The target is a sugar phosphate isomerase/epimerase from Microlunatus.

Target sequence: MSPKSTPGPAARTWAIFSKPWAGLAADELGPLITGMGFDAAEVPVRDGAYLRPDTTGARLADFVHRLAGHGVQVISIASEPTEPMLAACAEAGVPMIRIMAPIGAQGYRASVDRLRTRFDALAPLCSRYGVEIGIQPHHGAFVSTVLGVHELIKDLAPQFRIVWDAAHDALAGENPAYTLEQCGDRLGLVNLKNAEYRRVSDDSPFRYRSWFDAGDQGLADWPLIMDVLRRISYHGPICLTAQYTDRTPEQTAVQATTDLAWVRSLDRDGVSAR

Starting minibinder sequence: MSFNLEGESVEDAEEKMEEAEELYPDDDDVQDYLDMKLDVIKSEGASDEDKRIAAEDIVDFYENVKRQLDL

Folding the sequences together gives this model.
């Protein structure tokens, strides 16, 4: 009689972006994250969050170690990708720095050309330290589409990856089946959140802003997204970004817990696309 | 292409950052982007070149956002 091993695919890593609970020590944050049901996190590095850029070096490794003691893996940080930060990630075993690609006043093409030059200069350091740079499309004054990020990085070192984001993809009017395919070998991380556009005020009929809400509310079709991820055999982490407009940190934790339970059920059940 | 930081600098970038955040008041990712640039500018360990680039990025972002809203 063979042992009853569970042969299925490797268990999926479920991460949360921990920004809403900035100010907690690692030994407080870890139990909060596992209490919601996550086994991983993306961590912001900035003044006023868990770690400052000036002191991140040895402190990042200690922070990561303490979270690991609670069963929380740090899959990425949100930070500027400076050489000290790359070195800190390497020491701590953090595989990715996540950024966005801003568009400046000189225009889209000039901004992309400048970013390519900066990224080319960064590439040898990424290789030396074994750390990837994940670029997230973002609505507004950033490179906002998967094809835009792919065009930005296609001729750059393989350490430059795409962080596919469900809400920003939907806010751009994209089809996730097409944009996840467009990522190709550059797909490095998947973010889940949901959003819609809402009018800014009663007196501004042409001004809309993004509004981030529960996983089942908005333009991003999470059941479809999970079906596509299975079809392309995506086995990397999935990060719920815990971005919910106008919610307190406590309300955010409740909603993220609900969203995780739901998306896990979609993943386990193999919900068919409709 | 260079932005000169001699004596101008942190306060001006902070002012423009606050104006940009008011244009995107409910976008935490925009706020994080701007805060991370400001952290570089305030860092004792960052090179003068890194600080100059971060300040230029803040100004470029602000000017682009303002232009978009004027359209």
């Amino acid at each position: 009689m063979s042992p009853k091993s569970t042969p299925g695919p490797a268990a999926r890593t479920w991460a949360i972006f921990s920004k809403p609970w900035a100010g907690l020590a690692a030994d407080e944050l870890g139990p909060l994250i596992t209490g919601m049901g996550f086994d991983a996190a993306e961590v912001p590095v900035r003044d006023g969050a868990y770690l400052r850029p000036d002191t991140t070096g040895a402190r990042l490794a200690d922070f990561v170690h303490r979270l690991a003691g609670h069963g929380v893996q740090v899959i990425s940080i949100a930070s500027e990708p400076t050489e000290p930060m790359l070195a800190a990630c390497a020491e701590a075993g953090v595989p990715m720095i996540r950024i966005m690609a801003p568009i400046g006043a000189q225009g889209y093409r000039a901004s992309v050309d400048r970013l390519r030059t900066r990224f080319d200069a960064l590439a040898p350091l990424c290789s030396r330290y074994g750390v990837e740079i994940g670029i997230q499309p973002h609505h507004g004054a950033f490179v906002s589409t998967v094809l835009g990020v792919h065009e930005l990085i296609k001729d750059l070192a393989p350490q430059f990856r795409i962080v596919w984001d469900a809400a920003h993809d939907a806010l751009a009017g994209e089809n996730p089946a097409y944009t996840l395919e467009q990522c190709g070998d550059r797909l490095g991380l998947v973010n889940l959140k949901n959003a819609e556009y809402r009018r800014v005020s009663d007196d501004s009929p042409f001004r809309y802003r993004s509004w981030f809400d529960a996983g089942d509310q908005g333009l991003a079709d999470w059941p479809l997204i999970m079906d596509v991820l299975r079809r392309i055999s995506y086995h990397g982490p999935i990060c719920l970004t815990a971005q919910y407009t106008d919610r307190t940190p406590e309300q955010t934790a409740v909603q993220a817990t609900t969203d995780l339970a739901w998306v896990r059920s979609l993943d386990r059940d193999g919900v068919s696309a409709r | 292409m260079s932005f000169n930081l001699e004596g101008e600098s942190v306060e001006d970038a902070e002012e423009k950052m606050e104006e940009a955040e008011e244009l995107y008041p409910d976008d935490d990712d925009v706020q994080d982007y701007l805060d991370m640039k400001l952290d570089v500018i305030k860092s004792e360990g960052a090179s003068d070149e890194d600080k100059r680039i971060a300040a230029e990025d803040i100004v470029d972002f602000y000017e682009n956002v303002k232009r978009q809203l004027d359209l």

All structures and binding effects described here are predicted by computation, not measured in a laboratory.

In trial 1, Lys37→Arg/Asp39→Asn is predicted to make binding weaker than in the starting design. Both positions lie in binder helix 2. Arg37 keeps the lysine's salt bridge to target Glu80. Asn39 still touches target Pro53 but loses the aspartate's contacts with target Arg46 and Asp47, including a hydrogen bond to the Asp47 backbone. The larger contact change is at position 39, although neither mutation is tested alone. The starting design remains the current lead.

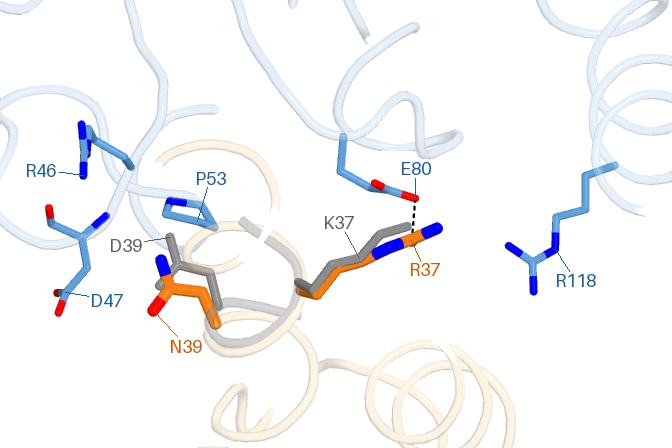
Lys37→Arg/Asp39→Asn near target Arg46, Asp47, Pro53 and Glu80, with old side chains in gray, new ones in orange and target residues in blue. In every panel, a dashed line is a polar contact in that particular model; a bond that most other predictions lack is treated as absent in the text.

In trial 2, the Met36→Tyr variant is expected to bind the target less well. The helix 2 methionine rests against target Ala78 and Ser79, while tyrosine keeps Ser79 and exchanges Ala78 for Val45. A flexible side chain may fit this surface better than a rigid ring, and Met36 stays.

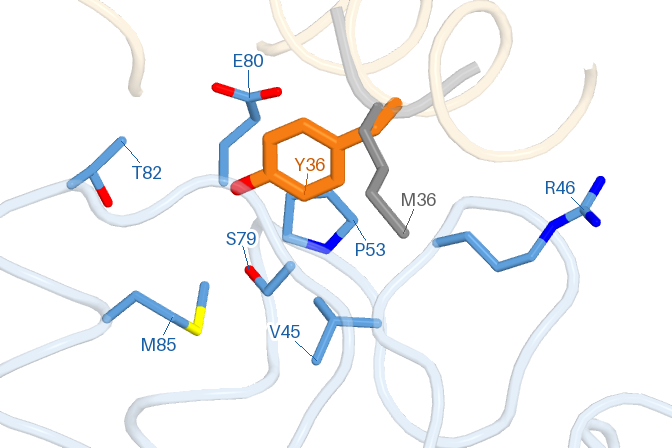
Met36→Tyr, with target Val45, Ser79 and Glu80 among the surrounding residues.

In trial 3, the computed affinity conferred by Asp35→Gln exceeds that of the current lead. This helix 2 position gives up a salt bridge to target Arg46 and instead lies against both Arg46 and Asp47. Binder Asp32 and Met36 also gain packing against that arginine. A neutral amide plausibly eases the crowding of negative charge among binder Asp32, binder Asp39 and target Asp47. Gln35 is carried forward.

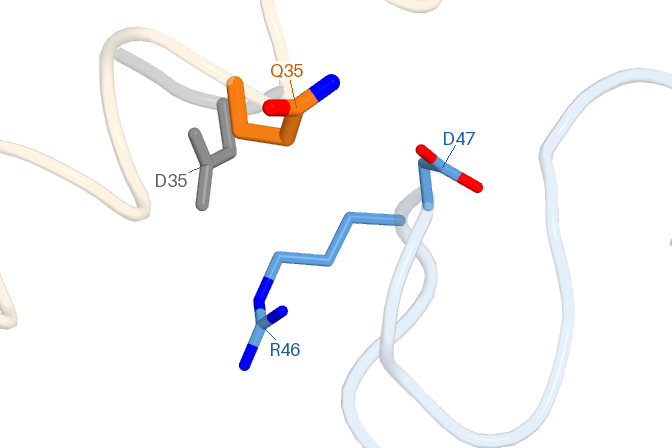
Asp35→Gln beside target Arg46 and Asp47.

Trial 4 checks Asp39→His in silico, and it looks like a large downgrade. Like asparagine before it, histidine retains only target Pro53, losing Arg46 and the hydrogen bond to the Asp47 backbone. Binder Gln35 also loses its packing against target Arg46 and Asp47. Asp39 is kept, and its hold on this target loop appears to outweigh the cost of a nearby like charge.

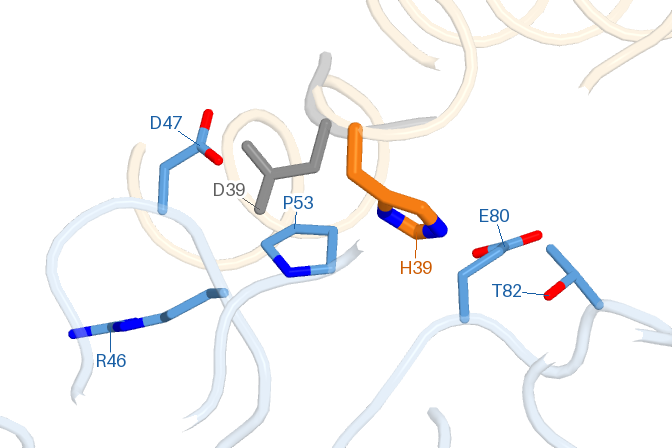
Asp39→His near target Arg46, Asp47 and Pro53.

In trial 5, Asp32→Tyr makes predicted binding far weaker. From helix 2, the aspartate forms salt bridges with target Lys19 and Arg46. Tyrosine replaces these with a contact to target Met100, and binder Asp26 also loses its pairing with target Arg209. Added nonpolar contact seems a poor substitute for a carboxylate between basic residues, and the mutation is dropped.

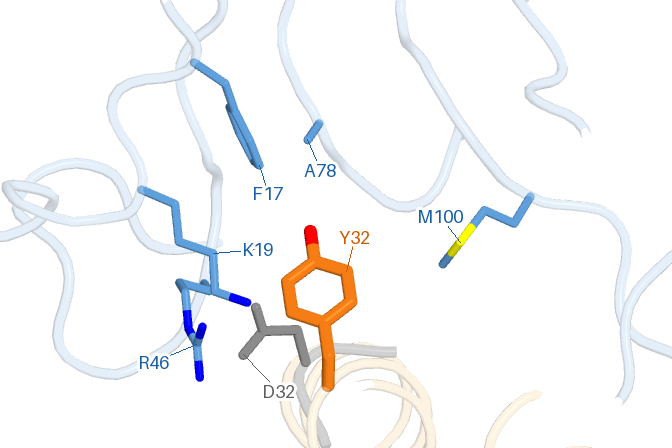
Asp32→Tyr with target Lys19, Arg46 and Met100.

In trial 6, the Gln35→Glu/Phe61→Gln variant binds the target worse in the model. Glu35 returns a negative charge to helix 2 and only grazes target Arg46. In helix 3, Phe61 lies against target Ala141 and Phe142, whereas glutamine touches Phe142 and hydrogen-bonds to the Ala141 backbone. Binder Asp60 and Asn64 also lose contacts with target Ala105. The restored charge, the missing ring or both could be responsible, and neither mutation is kept.

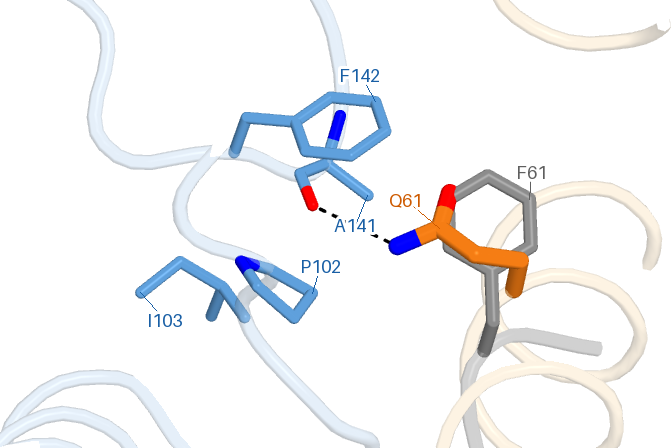
Phe61→Gln near target Pro102, Ala141 and Phe142.

In trial 7, the predicted affinity conferred by Asp28→Glu trails that of the current lead. Asp28, at the start of helix 2, hardly reaches target Lys19, and the longer glutamate forms a salt bridge with it. However, binder Asp26, Asp32 and Gln35 lose packing against target Arg209, Arg46 and Asp47, respectively. The new bridge may come at the expense of the neighboring fit, and Asp28 stays.

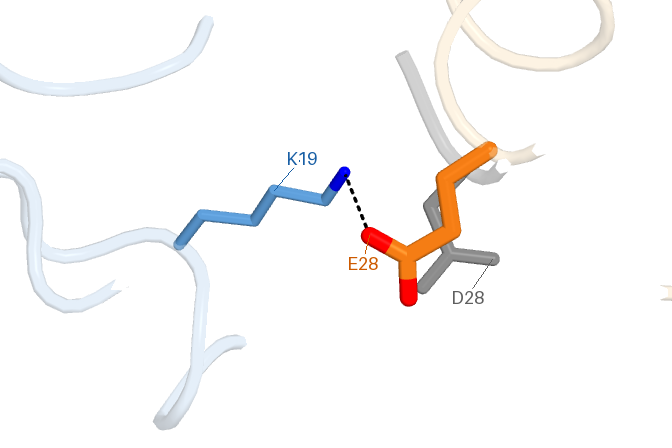
Asp28→Glu beside target Lys19.

Trial 8 models Asp32→Phe/Arg67→Ala, which looks like a large downgrade. Phe32 touches target Lys19 but cannot reproduce the aspartate's salt bridges to Lys19 and Arg46. In helix 3, Arg67 only brushes target Gly104 and Ala105, and alanine makes no lasting contact. The effects are not separated, but the result agrees with trial 5 in suggesting that position 32 needs its charge. The current lead is unchanged.

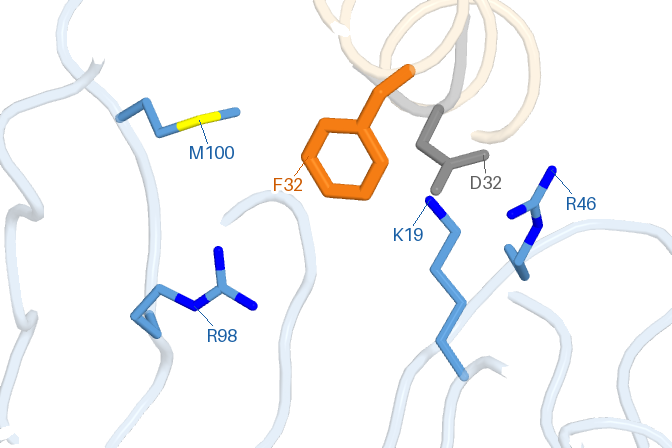
Asp32→Phe with target Lys19, Arg46, Arg98 and Met100.

In trial 9, Asp29→Trp/Asp60→Glu is predicted to make binding stronger. In helix 2, Asp29 hydrogen-bonds to target His138 and Gln243. Tryptophan spreads across target His138, Gly140, Ala141 and Phe142 and hydrogen-bonds to His139, while binder Tyr33 loses contact with Phe142. In helix 3, Glu60 gives up the aspartate's salt bridge to target Arg114, keeps its hydrogen bonding to target Ala105, and engages the backbone of target Gln106. The broad indole and the longer reach of glutamate may each suit these loops, but neither can be credited alone. Both join Gln35 in the current lead.

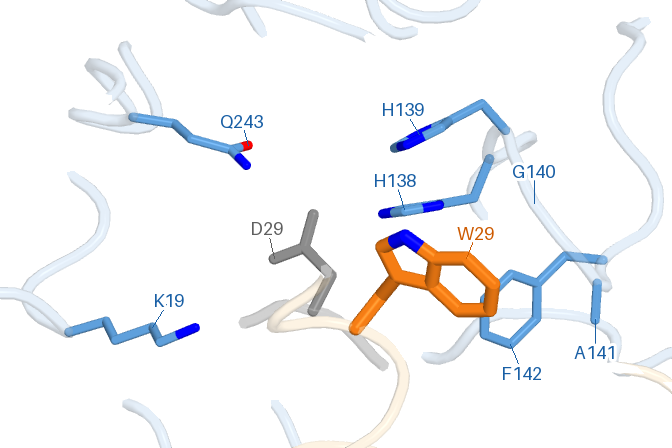
Asp29→Trp beside target Gln243 and the target loop from His138 to Phe142.

In trial 10, the Lys37→Arg/Arg67→Ala variant is expected to bind the target far worse. Arg37 preserves the salt bridge to target Glu80 but not the lysine's packing against it. In the current lead, Arg67 rests on target Ala105 and hydrogen-bonds to its backbone, and alanine does neither. Binder Asp28 also loses a salt bridge to target Lys19. Loosening along both helices may explain the drop, and the pair is discarded.

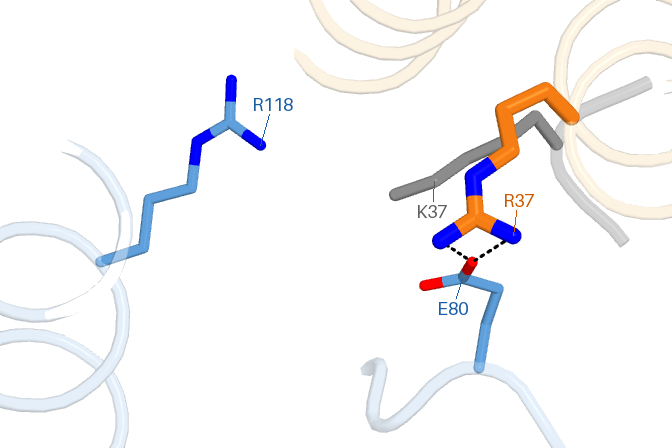
Lys37→Arg near target Glu80 and Arg118.

In trial 11, the computed affinity conferred by Glu63→Asn roughly equals that of the current lead. The helix 3 glutamate leans on target Ala105, which the shorter asparagine only skims. No other contact changes, suggesting that this interaction contributes little. Glu63 is retained.

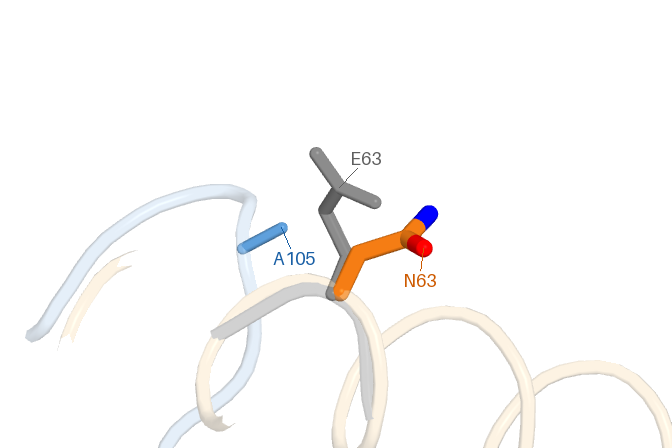
Glu63→Asn beside target Ala105.

Trial 12 checks Glu63→Arg in silico, and it looks like a wash. Arginine maintains the contact with target Ala105, although binder Glu60 loses a hydrogen bond to that residue's backbone. Acidic, neutral and basic side chains fare alike at position 63, so charge seems unimportant there. The current lead stands.

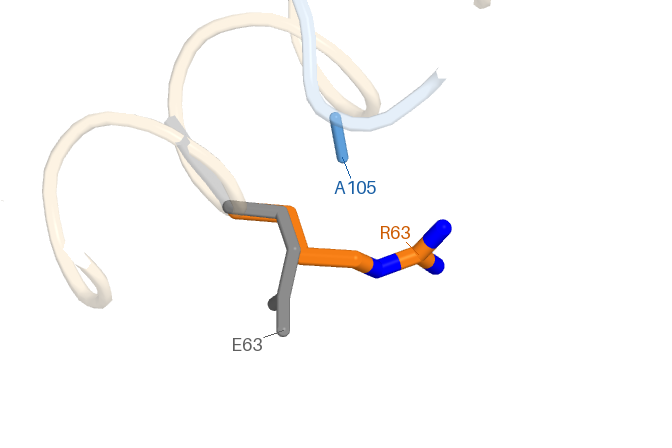
Glu63→Arg beside target Ala105.

In trial 13, Met36→Tyr/Glu60→Tyr makes modelled binding far weaker. Position 36 leaves target Ser79 and Glu80 for Met100 and Pro102, hydrogen-bonding to the Met100 backbone. Tyr60 touches target Ala105 but lacks the glutamate's hydrogen bonds to Ala105 and Gln106. The whole binder moves, and its Trp29 loses target His138 and Phe142. The added bulk may be incompatible with the earlier placement, and neither tyrosine is kept.

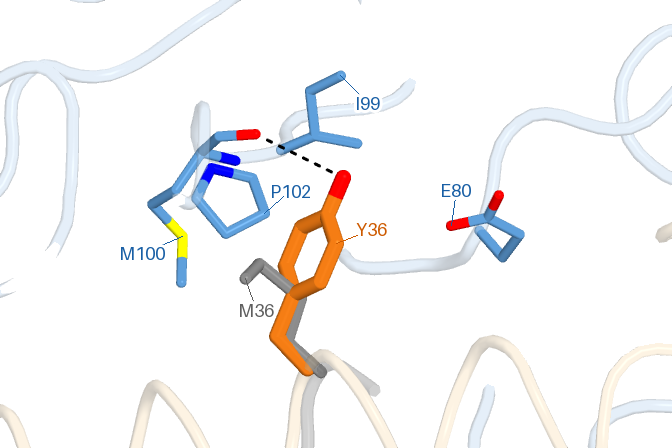
Met36→Tyr near target Glu80, Met100 and Pro102, with the old binder laid onto the new pose.

In trial 14, the Glu60→Thr/Asn64→Leu variant is predicted to bind the target far worse. Thr60 contacts target Ala105 without the former hydrogen bonds. Asn64, also in helix 3, sits against target Ile103 and Gly104 and hydrogen-bonds to the Ile103 backbone, whereas leucine merely grazes target Ala141. The binder again changes position. Exposed backbone in the target's Ile103–Gln106 loop probably needs polar partners of suitable reach, and both mutations are dropped.

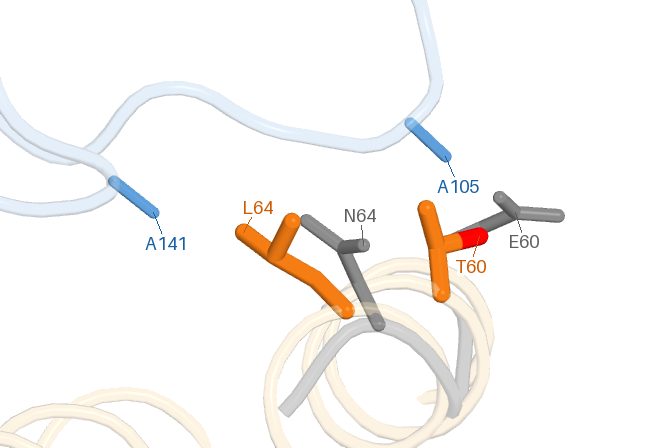
Glu60→Thr/Asn64→Leu near target Ala105 and Ala141, with the old binder laid onto the new pose.

In trial 15, the predicted affinity conferred by Asp26→Glu about matches that of the current lead. Either acid in this binder loop lies against target Arg209 and forms a salt bridge with it. Glutamate avoids the close approach to target Asp246, but with no evident benefit, so that repulsion may be minor. Asp26 stays.

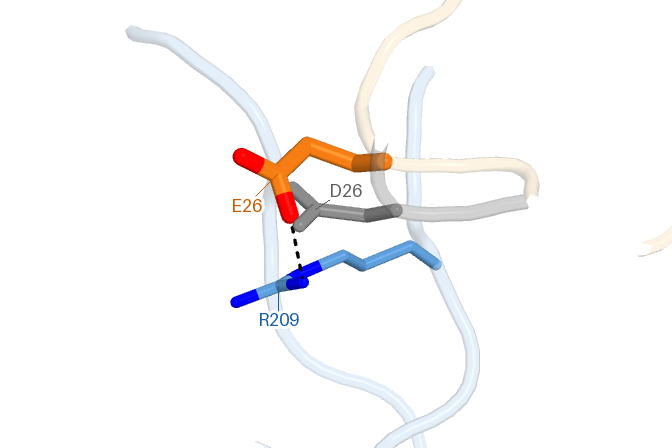
Asp26→Glu beside target Arg209.

Trial 16 models Asp57→Val/Asp70→Ala, which looks like a downgrade. Both positions are in helix 3. Valine exchanges salt bridges to target Arg114 and Arg118 for a marginal contact with Pro102, while alanine removes only a faint contact with target Arg207. The lost charge pairing is the likelier cause, though it is not isolated. Neither mutation is carried forward.

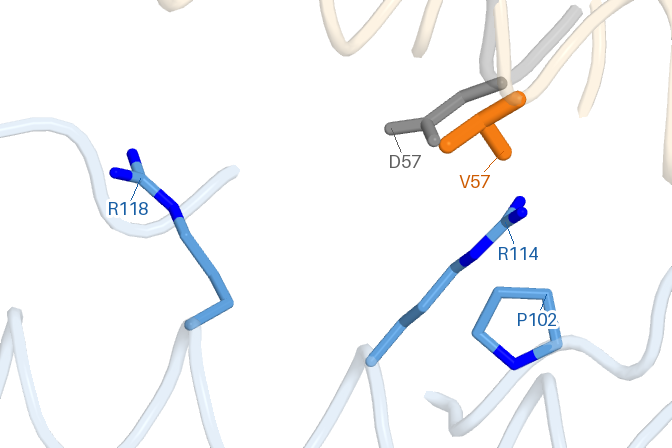
Asp57→Val near target Pro102, Arg114 and Arg118.

The best design overall comes from trial 9 and carries Asp29→Trp/Asp35→Gln/Asp60→Glu. It is predicted to bind far better than the starting design, and its interface is modelled with confidence.

Final sequence: MSFNLEGESVEDAEEKMEEAEELYPDDDWVQDYLQMKLDVIKSEGASDEDKRIAAEDIVEFYENVKRQLDL

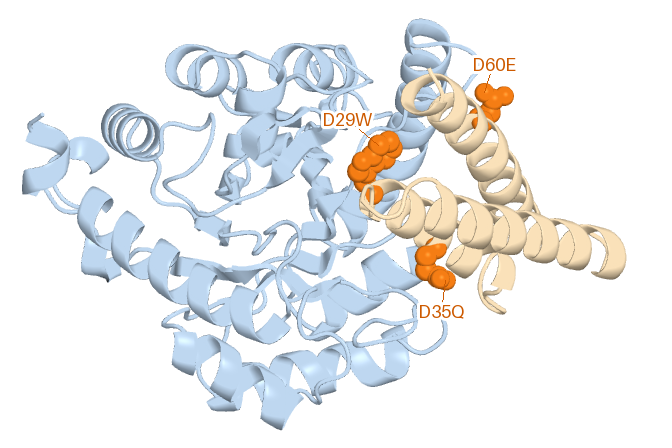
The final complex, with the target in pale blue, the binder in pale orange and the side chains of Asp29→Trp/Asp35→Gln/Asp60→Glu as orange spheres.

Against this target, the predictions favor acidic binder residues facing its basic ones: Asp32 at target Lys19 and Arg46, Asp39 at the target's Arg46–Asp47 loop, either acid at position 26 for target Arg209, and probably Asp57 at target Arg114 and Arg118. An extra salt bridge is not always a gain, since binder position 35 does better with neutral glutamine and position 28 with the shorter aspartate.

The favored design covers the target's His138–Phe142 loop with aromatic Trp29 and Phe61, and offers the target's Ile103–Gln106 backbone hydrogen bonds from Glu60, Asn64 and Arg67, although the evidence for these positions comes from paired mutations. It also keeps flexible Met36 near target Ser79, and Lys37 paired with target Glu80. Binder position 63 tolerates varied charge. The predictions argue against aromatic rings at binder position 32, tyrosine at 36, histidine at 39, and combinations that strip hydrogen bonds from helix 3.